# Shaping an Antibody Against Serine O-Acetyltransferase

How does an antibody grip a surface where greasy side chains lie among charges and exposed backbone? Valines and prolines invite nonpolar contact, but covering a polar group strips away its water, a cost that needs repaying. This is the problem posed by a site on serine O-acetyltransferase from Bacteroidales. All structures and outcomes here are computed rather than measured, so the effects on binding may be mistaken.

Target sequence: MTIYQGCTIGGIHGKGAPVLGDGVVMYAGAKVVGKIKIGNNVVIGANAVVVEDIPDNAVVVGVPGKVVSLNASKITKYFN

Starting antibody Fv: VH: EVQLQQSGPELVKPGASVKMSCKASGYTFAYRSMHWVKQKPGQGLEWIGYIYAGLDVIKYNEKFKGKATLTSDKSSSTAYMELSSLTSEDSAVYYCARNHTFDYWGQGTLVTVSA VL: DIVMTQSPATLSVTPGDRVSLSCRASQSIGKLLHWYRQKSHESPRLLIKYANILESGIPSRFSGSGSGSDFTLSINSVEPEDVGVYYCQNTAGEQTTFGSGTKLEIK

Backbone model:
Amino acid sequence: MTIYQGCTIGGIHGKGAPVLGDGVVMYAGAKVVGKIKIGNNVVIGANAVVVEDIPDNAVVVGVPGKVVSLNASKITKYFN
Amino acid sequence: EVQLQQSGPELVKPGASVKMSCKASGYTFAYRSMHWVKQKPGQGLEWIGYIYAGLDVIKYNEKFKGKATLTSDKSSSTAYMELSSLTSEDSAVYYCARNHTFDYWGQGTLVTVSA
Amino acid sequence: DIVMTQSPATLSVTPGDRVSLSCRASQSIGKLLHWYRQKSHESPRLLIKYANILESGIPSRFSGSGSGSDFTLSINSVEPEDVGVYYCQNTAGEQTTFGSGTKLEIK
């Protein structure tokens, strides 16, 4: 998992916490919040706020986070 | 268990406004988006917009700007939609639905606009 | 807006039949396509998300396929409880849009 500056992975008090898969990349300021599952090889864009389950290989951007692609694995190859 | 409980049916006159509610339980309301969807009798589905109460983010379908107003009350875990300047074209069932993939739906609120 | 076209409008079948419902987008949407079933007098229910991911609690006889602009929902052995209207939904555009629906009936 790769995490850039200012990222947050947080549960909600008394409500559970995120579960992240392998190979997740969180760009600067990205947040993953609540009892949700993040799949493998997910890319979370800068300042995105992810608040729902995300499938494998997704690219997620915005607030609230929205899946905009399922081709994240092409992007992560350049960073390994 | 996630549940979305909507307010009861409304019979209203043309030109009036109506405000309906969607009460969420079984998850943290402020941390998920709530969408609204229109379905005219015997017809398909039309997306109205969403509210993300956690950061007061609201987005509308352009067709419903000026018609629908989305609000929420985090303390009661309730989303609201107000429809203004009602006409017969607004007669429909209105659903609330959770998340961008609409994984849970309310039971619907029937609005009938009748002279 | 991205226009979602569903075909056929109505499909009449016998229990046990394998059926396929078509959804076409007016431009490429990748796999950002979701399927719902609405039974009579009920709310829609999510069946398939992201073209081919079966939602938890949905029977395995349902499957989805396609990418880009052409998508298919398949039921490999229709049961009487599958009667209803099936809608596809695009989430790729600025505004989410639905197809007009395919009504599935039992003969």

Numbering is sequential along each chain. Every round modifies the current lead, the best design so far, and is judged against it.

## 1. Heavy-chain V57R and H100W

Heavy-chain V57 rests on target V63. Heavy-chain H100 lies against target E52 and K66, hydrogen-bonding to the P64 backbone and, through its own backbone, to E52. What happens when both grow, with V57R and H100W?

Result: The calculation favors the pair, which becomes the current lead. R57 only grazes V63. W100 gives up the P64 bond but keeps the other contacts. Its broad ring may better cover the carbon stems of E52 and K66, though neither replacement can be credited alone.

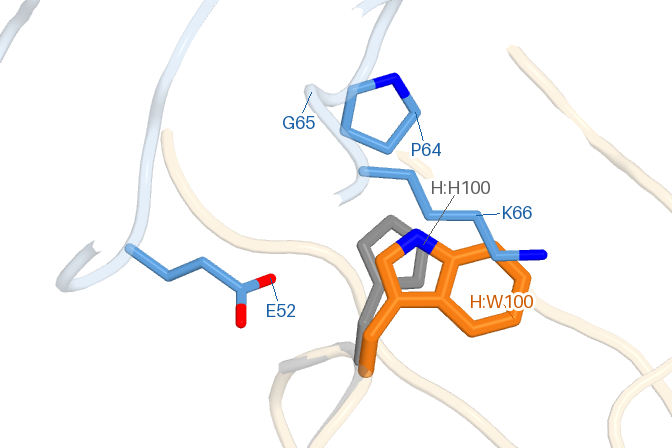
Heavy-chain H100W near target E52, P64 and K66, with the old side chain gray, the new one orange and target residues blue. These views use one predicted model apiece and draw its polar contacts as dashes; a bond that most other predictions lack is treated as absent in the text.

## 2. Light-chain Y50K

Light-chain Y50 lies against target P55, V67 and L70. Can the long, charged side chain introduced by Y50K stand in for the ring?

Result: Y50K is expected to hurt badly, and no reliable binding arrangement emerges. A flexible chain ending in a charge is probably a poor cover for this nonpolar patch.

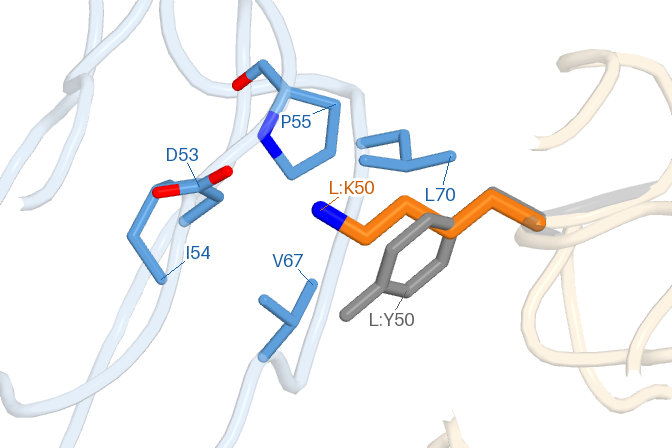
Light-chain Y50K, overlaid on the earlier design's pose, near target P55, V67 and L70.

## 3. Light-chain L32Y

Light-chain L32 touches target V67 and V68. Does L32Y, offering a larger aromatic surface, suit these valines?

Result: The calculation strongly disfavors it and cannot place the antibody with confidence. Tyrosine may be too bulky or too polar at its tip, but there are no trustworthy contacts to check.

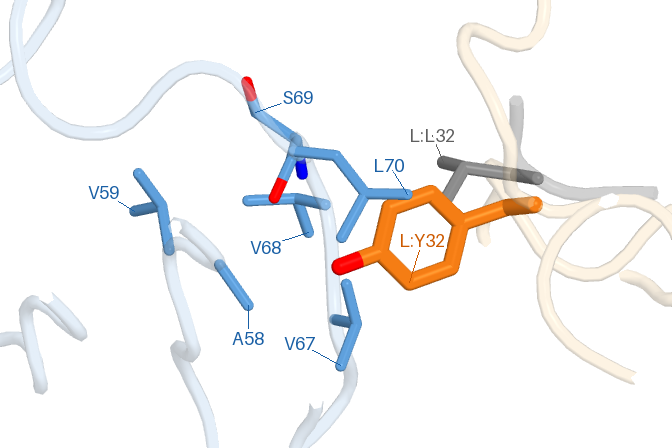
Light-chain L32Y, overlaid on the earlier design's pose, near target V67 and V68.

## 4. Heavy-chain R57K and light-chain L32Q

Heavy-chain R57 skims target V63, while light-chain L32 meets target V67 and V68. R57K keeps a positive charge, and L32Q adds an amide. How does the combination fare?

Result: It is disfavored by the calculation. K57 contacts V63 and bonds to its backbone, and Q32 keeps leucine's contacts while bonding to the target backbone at V67 and S69. Heavy-chain L55 also reaches V63, but heavy-chain Y52 loses target V51. The new hydrogen bonds may not repay the water displaced, though the replacements' effects cannot be separated.

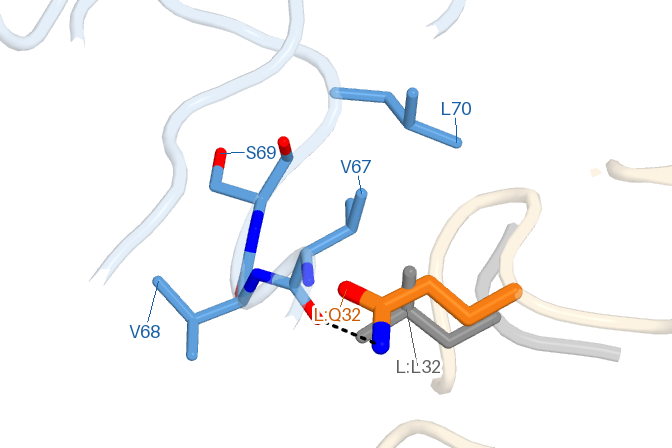
Light-chain L32Q beside target V67, V68 and S69.

## 5. Heavy-chain Y52R

Heavy-chain Y52 sits against target V51, V63 and P64. What does Y52R do among these nonpolar neighbors?

Result: This replacement is expected to hurt. R52 reaches target V49 and retains V63 but leaves V51 and P64. The cluster likely prefers an uncharged ring.

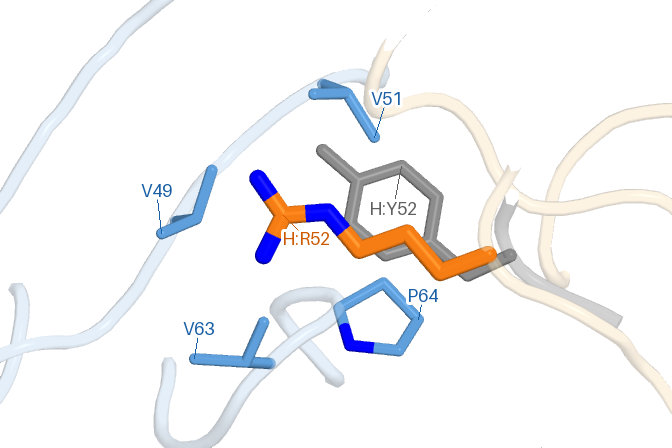
Heavy-chain Y52R among target V49, V51, V63 and P64.

## 6. Heavy-chain N99G and T101S

Heavy-chain N99 leans on target E52, which heavy-chain T101 only brushes. What follows from trimming both, with N99G and T101S?

Result: The prediction is essentially unchanged, and the current lead stays. G99 nearly loses touch with E52, while the S101 backbone bonds to it and heavy-chain R32 moves against it. Heavy-chain Y52 loses target V51, and light-chain L32 loses target V67. Gains and losses may cancel.

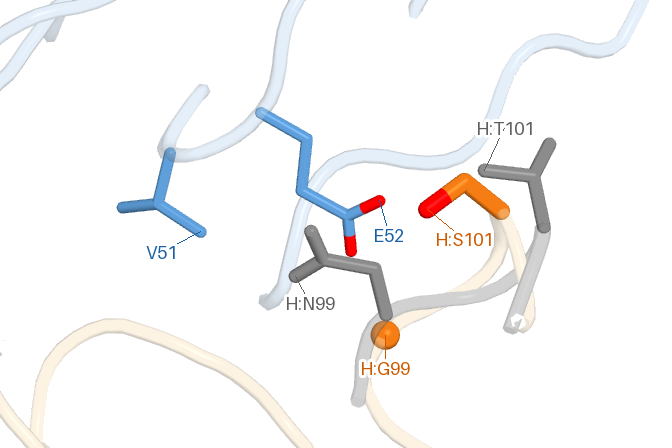
Heavy-chain N99G and T101S near target V51 and E52.

## 7. Light-chain Y50V

Back to light-chain Y50, which spans target P55, V67 and L70. Y50V supplies a small, purely nonpolar side chain. Is that enough?

Result: Y50V is heavily disfavored by the calculation, with no dependable model of the complex. Taken with Y50K, this suggests that the patch needs the breadth of a ring, which neither substitute provides.

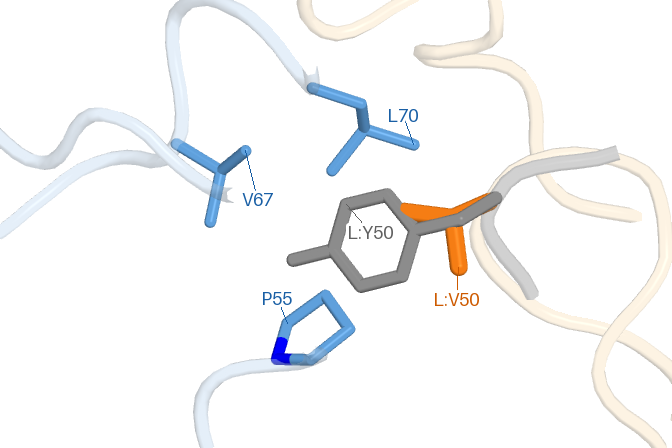
Light-chain Y50V with target P55, V67 and L70.

## 8. Heavy-chain N99K

Heavy-chain N99 touches the negatively charged target E52. What does N99K achieve by putting a positive charge next door?

Result: The calculation disfavors it. K99 still lies against E52, but no salt bridge appears. Lysine may pay for crowding or lost water without gaining a well-aligned partner.

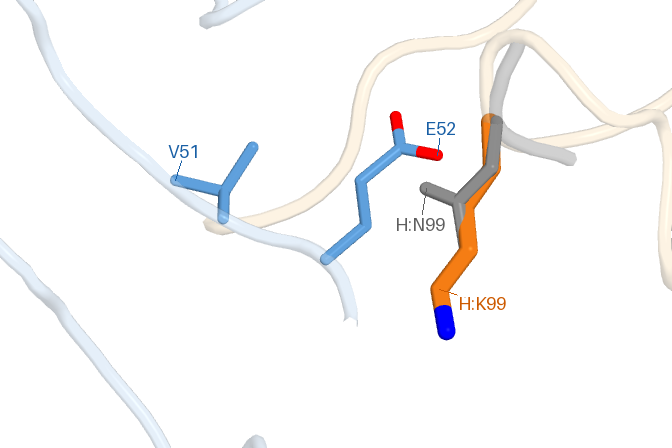
Heavy-chain N99K near target V51 and E52.

## 9. Heavy-chain N99R

N99R replaces the same heavy-chain asparagine against target E52, this time with a flat charged group that can pair with a carboxylate. Does the geometry matter?

Result: Arginine, too, is expected to hurt. It touches E52 without forming a salt bridge, and heavy-chain Y52 slips off target V51. Since glycine was tolerated alongside T101S, long cationic side chains seem to be the difficulty here.

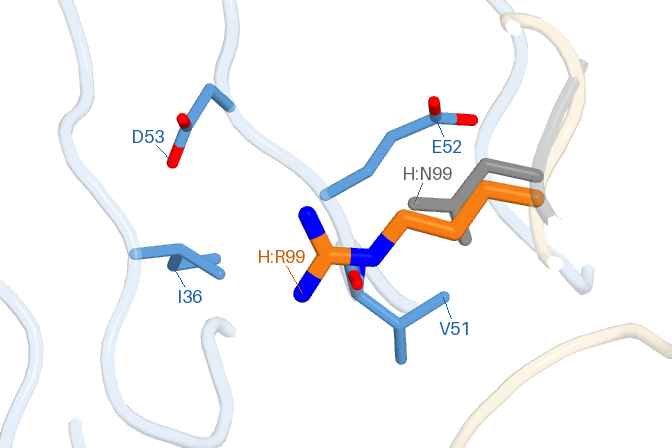
Heavy-chain N99R near target V51, E52 and D53.

## 10. Heavy-chain Y50F

Heavy-chain Y50 rests on target P64. Y50F removes only its hydroxyl. Does that oxygen matter?

Result: The calculation is about indifferent, so the lead keeps tyrosine. F50 maintains the P64 contact, although heavy-chain Y52 loses target V51. The ring probably does the work at this position.

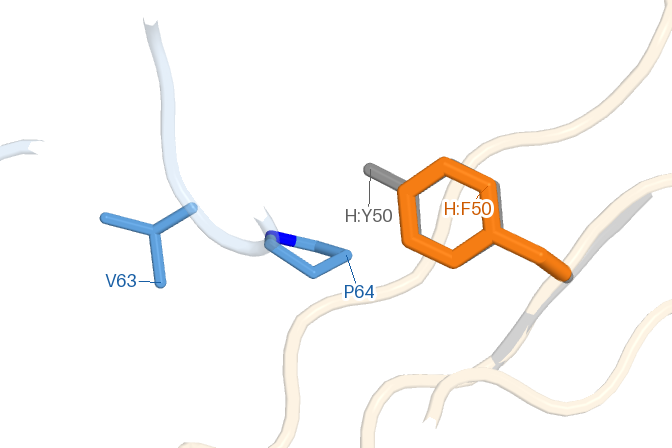
Heavy-chain Y50F beside target V63 and P64.

## 11. Heavy-chain Y52F

Y52F makes the same deletion at heavy-chain Y52, whose ring meets target V51, V63 and P64. Will the answer be the same?

Result: Y52F is expected to help and joins the current lead. F52 preserves those contacts and adds target V49. Without a hydroxyl to keep hydrated, the ring can presumably settle further among the valines, consistent with arginine's poor showing here.

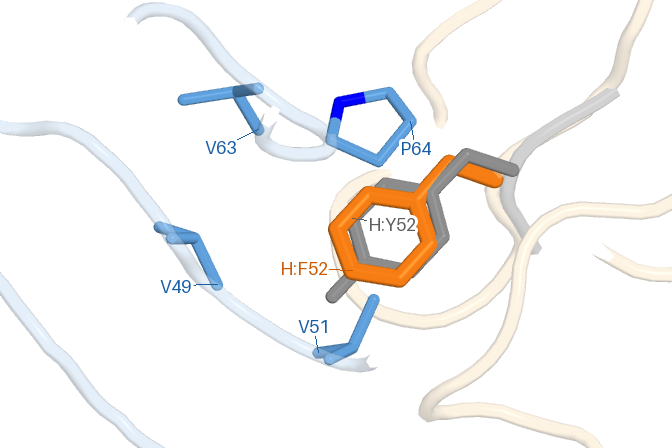
Heavy-chain Y52F among target V49, V51, V63 and P64.

## 12. Heavy-chain S33I

Heavy-chain S33 is a small polar residue touching target P64. How is the branched hydrocarbon of S33I received?

Result: It is favored by the calculation and carried forward. I33 stays on P64, probably giving the proline a better nonpolar partner. Nearby, heavy-chain R57 gains a hydrogen bond to the target V63 backbone while heavy-chain F52 lets go of V63, so part of the benefit may be indirect.

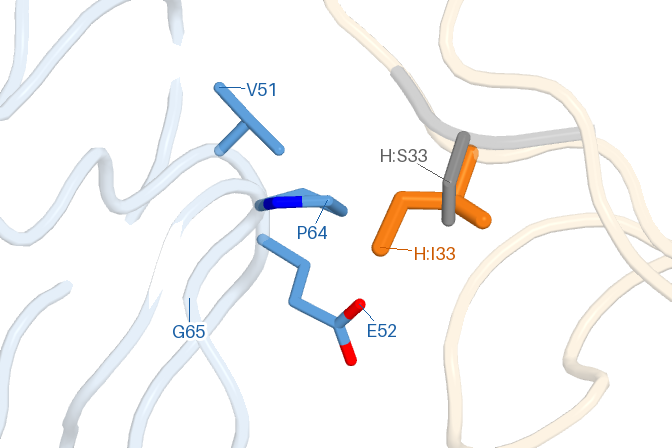
Heavy-chain S33I near target V51, P64 and G65.

## 13. Heavy-chain T101Y

Heavy-chain T101 scarcely reaches target E52. What does the longer reach of T101Y bring?

Result: The predicted effect is negligible, and threonine stays. Y101 lies against E52 and hydrogen-bonds to the target D53 backbone. These contacts may merely replace equally good ones with water.

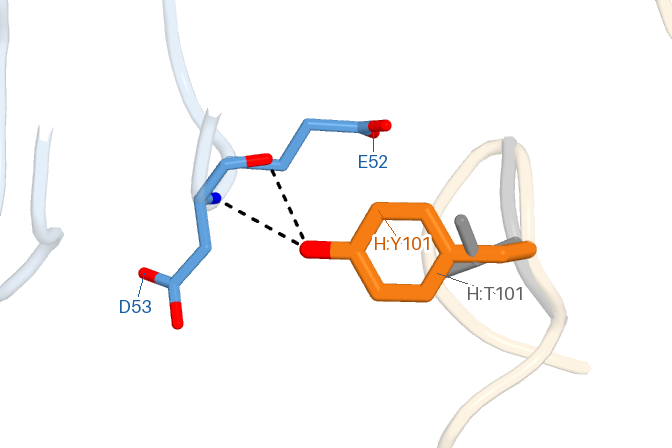
Heavy-chain T101Y beside target E52 and D53.

## 14. Heavy-chain R57I and W100N

Heavy-chain R57 now touches target V63 and bonds to its backbone. Heavy-chain W100 covers target E52 and K66, with a backbone bond to E52. R57I makes one position nonpolar, and W100N makes the other small and polar. Is it a good trade?

Result: The pair is expected to hurt. I57 touches V63 and target P64 but cannot make arginine's bond. N100 keeps its hold on E52 and adds hydrogen bonds to that residue and the target G65 backbone, yet abandons K66. Either loss could be responsible.

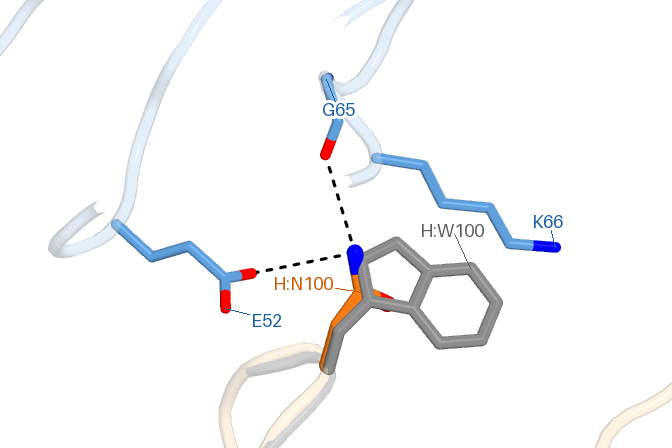
Heavy-chain W100N near target E52, G65 and K66.

## 15. Heavy-chain T28V

Heavy-chain T28 touches target I12. T28V keeps the shape while swapping a hydroxyl for a methyl. Does the isoleucine notice?

Result: The calculation sees little difference, and the lead is retained. V28 contacts I12 and also target K15. This spot may be too exposed for extra nonpolar surface to count.

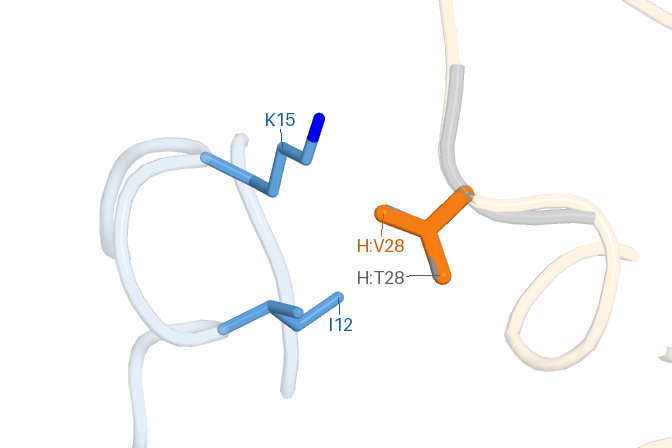
Heavy-chain T28V beside target I12 and K15.

## 16. Heavy-chain Y31I and I33N

Heavy-chain Y31 lies on target I12 and V33, and heavy-chain I33 on target P64. How does their loop respond to Y31I with I33N?

Result: Together they are strongly disfavored by the calculation. Both new residues keep the old partners, and heavy-chain F52 regains target V63. However, heavy-chain T28 leaves I12, and heavy-chain R32 and R57 lose their bonds to the target backbone at K35 and V63, respectively. The loop may have shifted, though either replacement could be the cause.

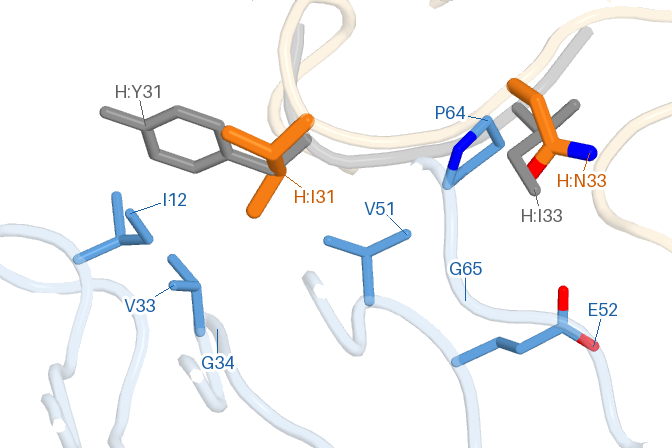
Heavy-chain Y31I and I33N near target I12, V33 and P64.

## 17. Heavy-chain R32Y and R57Y

Heavy-chain R32 hydrogen-bonds to the target backbone at K35 and V51, while heavy-chain R57 touches target V63 and bonds to its backbone. Can the tyrosines of R32Y and R57Y take over?

Result: The combination is expected to hurt severely. Y32 rests on target I36 and Y57 on V63, but the arginines' hydrogen bonds are gone. Backbone carbonyls left without donors are a plausible cause, with each position's share unknown.

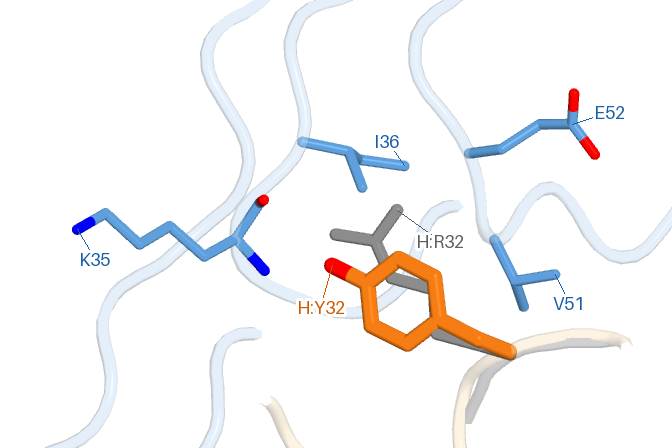
Heavy-chain R32Y near target K35, I36 and V51.

## What this target wants

The best design is the lead from round 12, carrying heavy-chain S33I, Y52F, V57R and H100W. The calculation favors it strongly over the start and models its interface with confidence.

Final antibody Fv: VH: EVQLQQSGPELVKPGASVKMSCKASGYTFAYRIMHWVKQKPGQGLEWIGYIFAGLDRIKYNEKFKGKATLTSDKSSSTAYMELSSLTSEDSAVYYCARNWTFDYWGQGTLVTVSA VL: DIVMTQSPATLSVTPGDRVSLSCRASQSIGKLLHWYRQKSHESPRLLIKYANILESGIPSRFSGSGSGSDFTLSINSVEPEDVGVYYCQNTAGEQTTFGSGTKLEIK

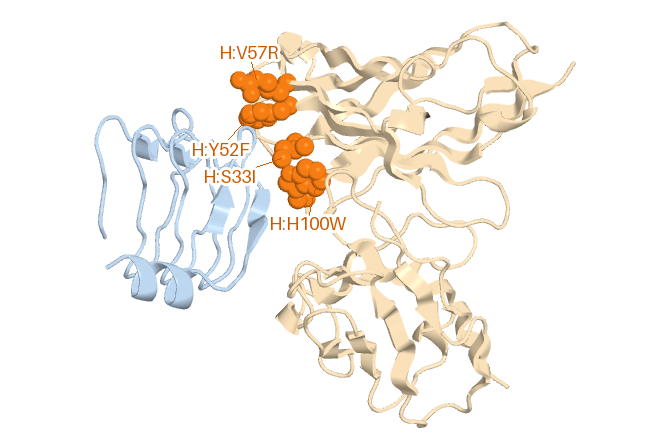
The final complex, with the target pale blue, the antibody pale orange and side chains that differ from the start as orange spheres.

The predictions favor nonpolar side chains against the target's V49, V51 and P64: phenylalanine at heavy-chain 52 and isoleucine at heavy-chain 33, with either tyrosine or phenylalanine at heavy-chain 50. On the other nonpolar patch, they favor light-chain Y50 over target P55, V67 and L70, and light-chain L32 against target V67 and V68.

They also support keeping heavy-chain R32 and R57 as donors to the target backbone, W100 across target E52 and K66, and Y31 on target I12 and V33, although these were changed only in pairs. Heavy-chain 28 and 101 appear tolerant.

The models argue against lysine or valine at light-chain 50, tyrosine at light-chain 32, arginine at heavy-chain 52, and long positive side chains at heavy-chain 99, despite the neighboring glutamate. An extra hydrogen bond does not by itself promise better predicted binding here.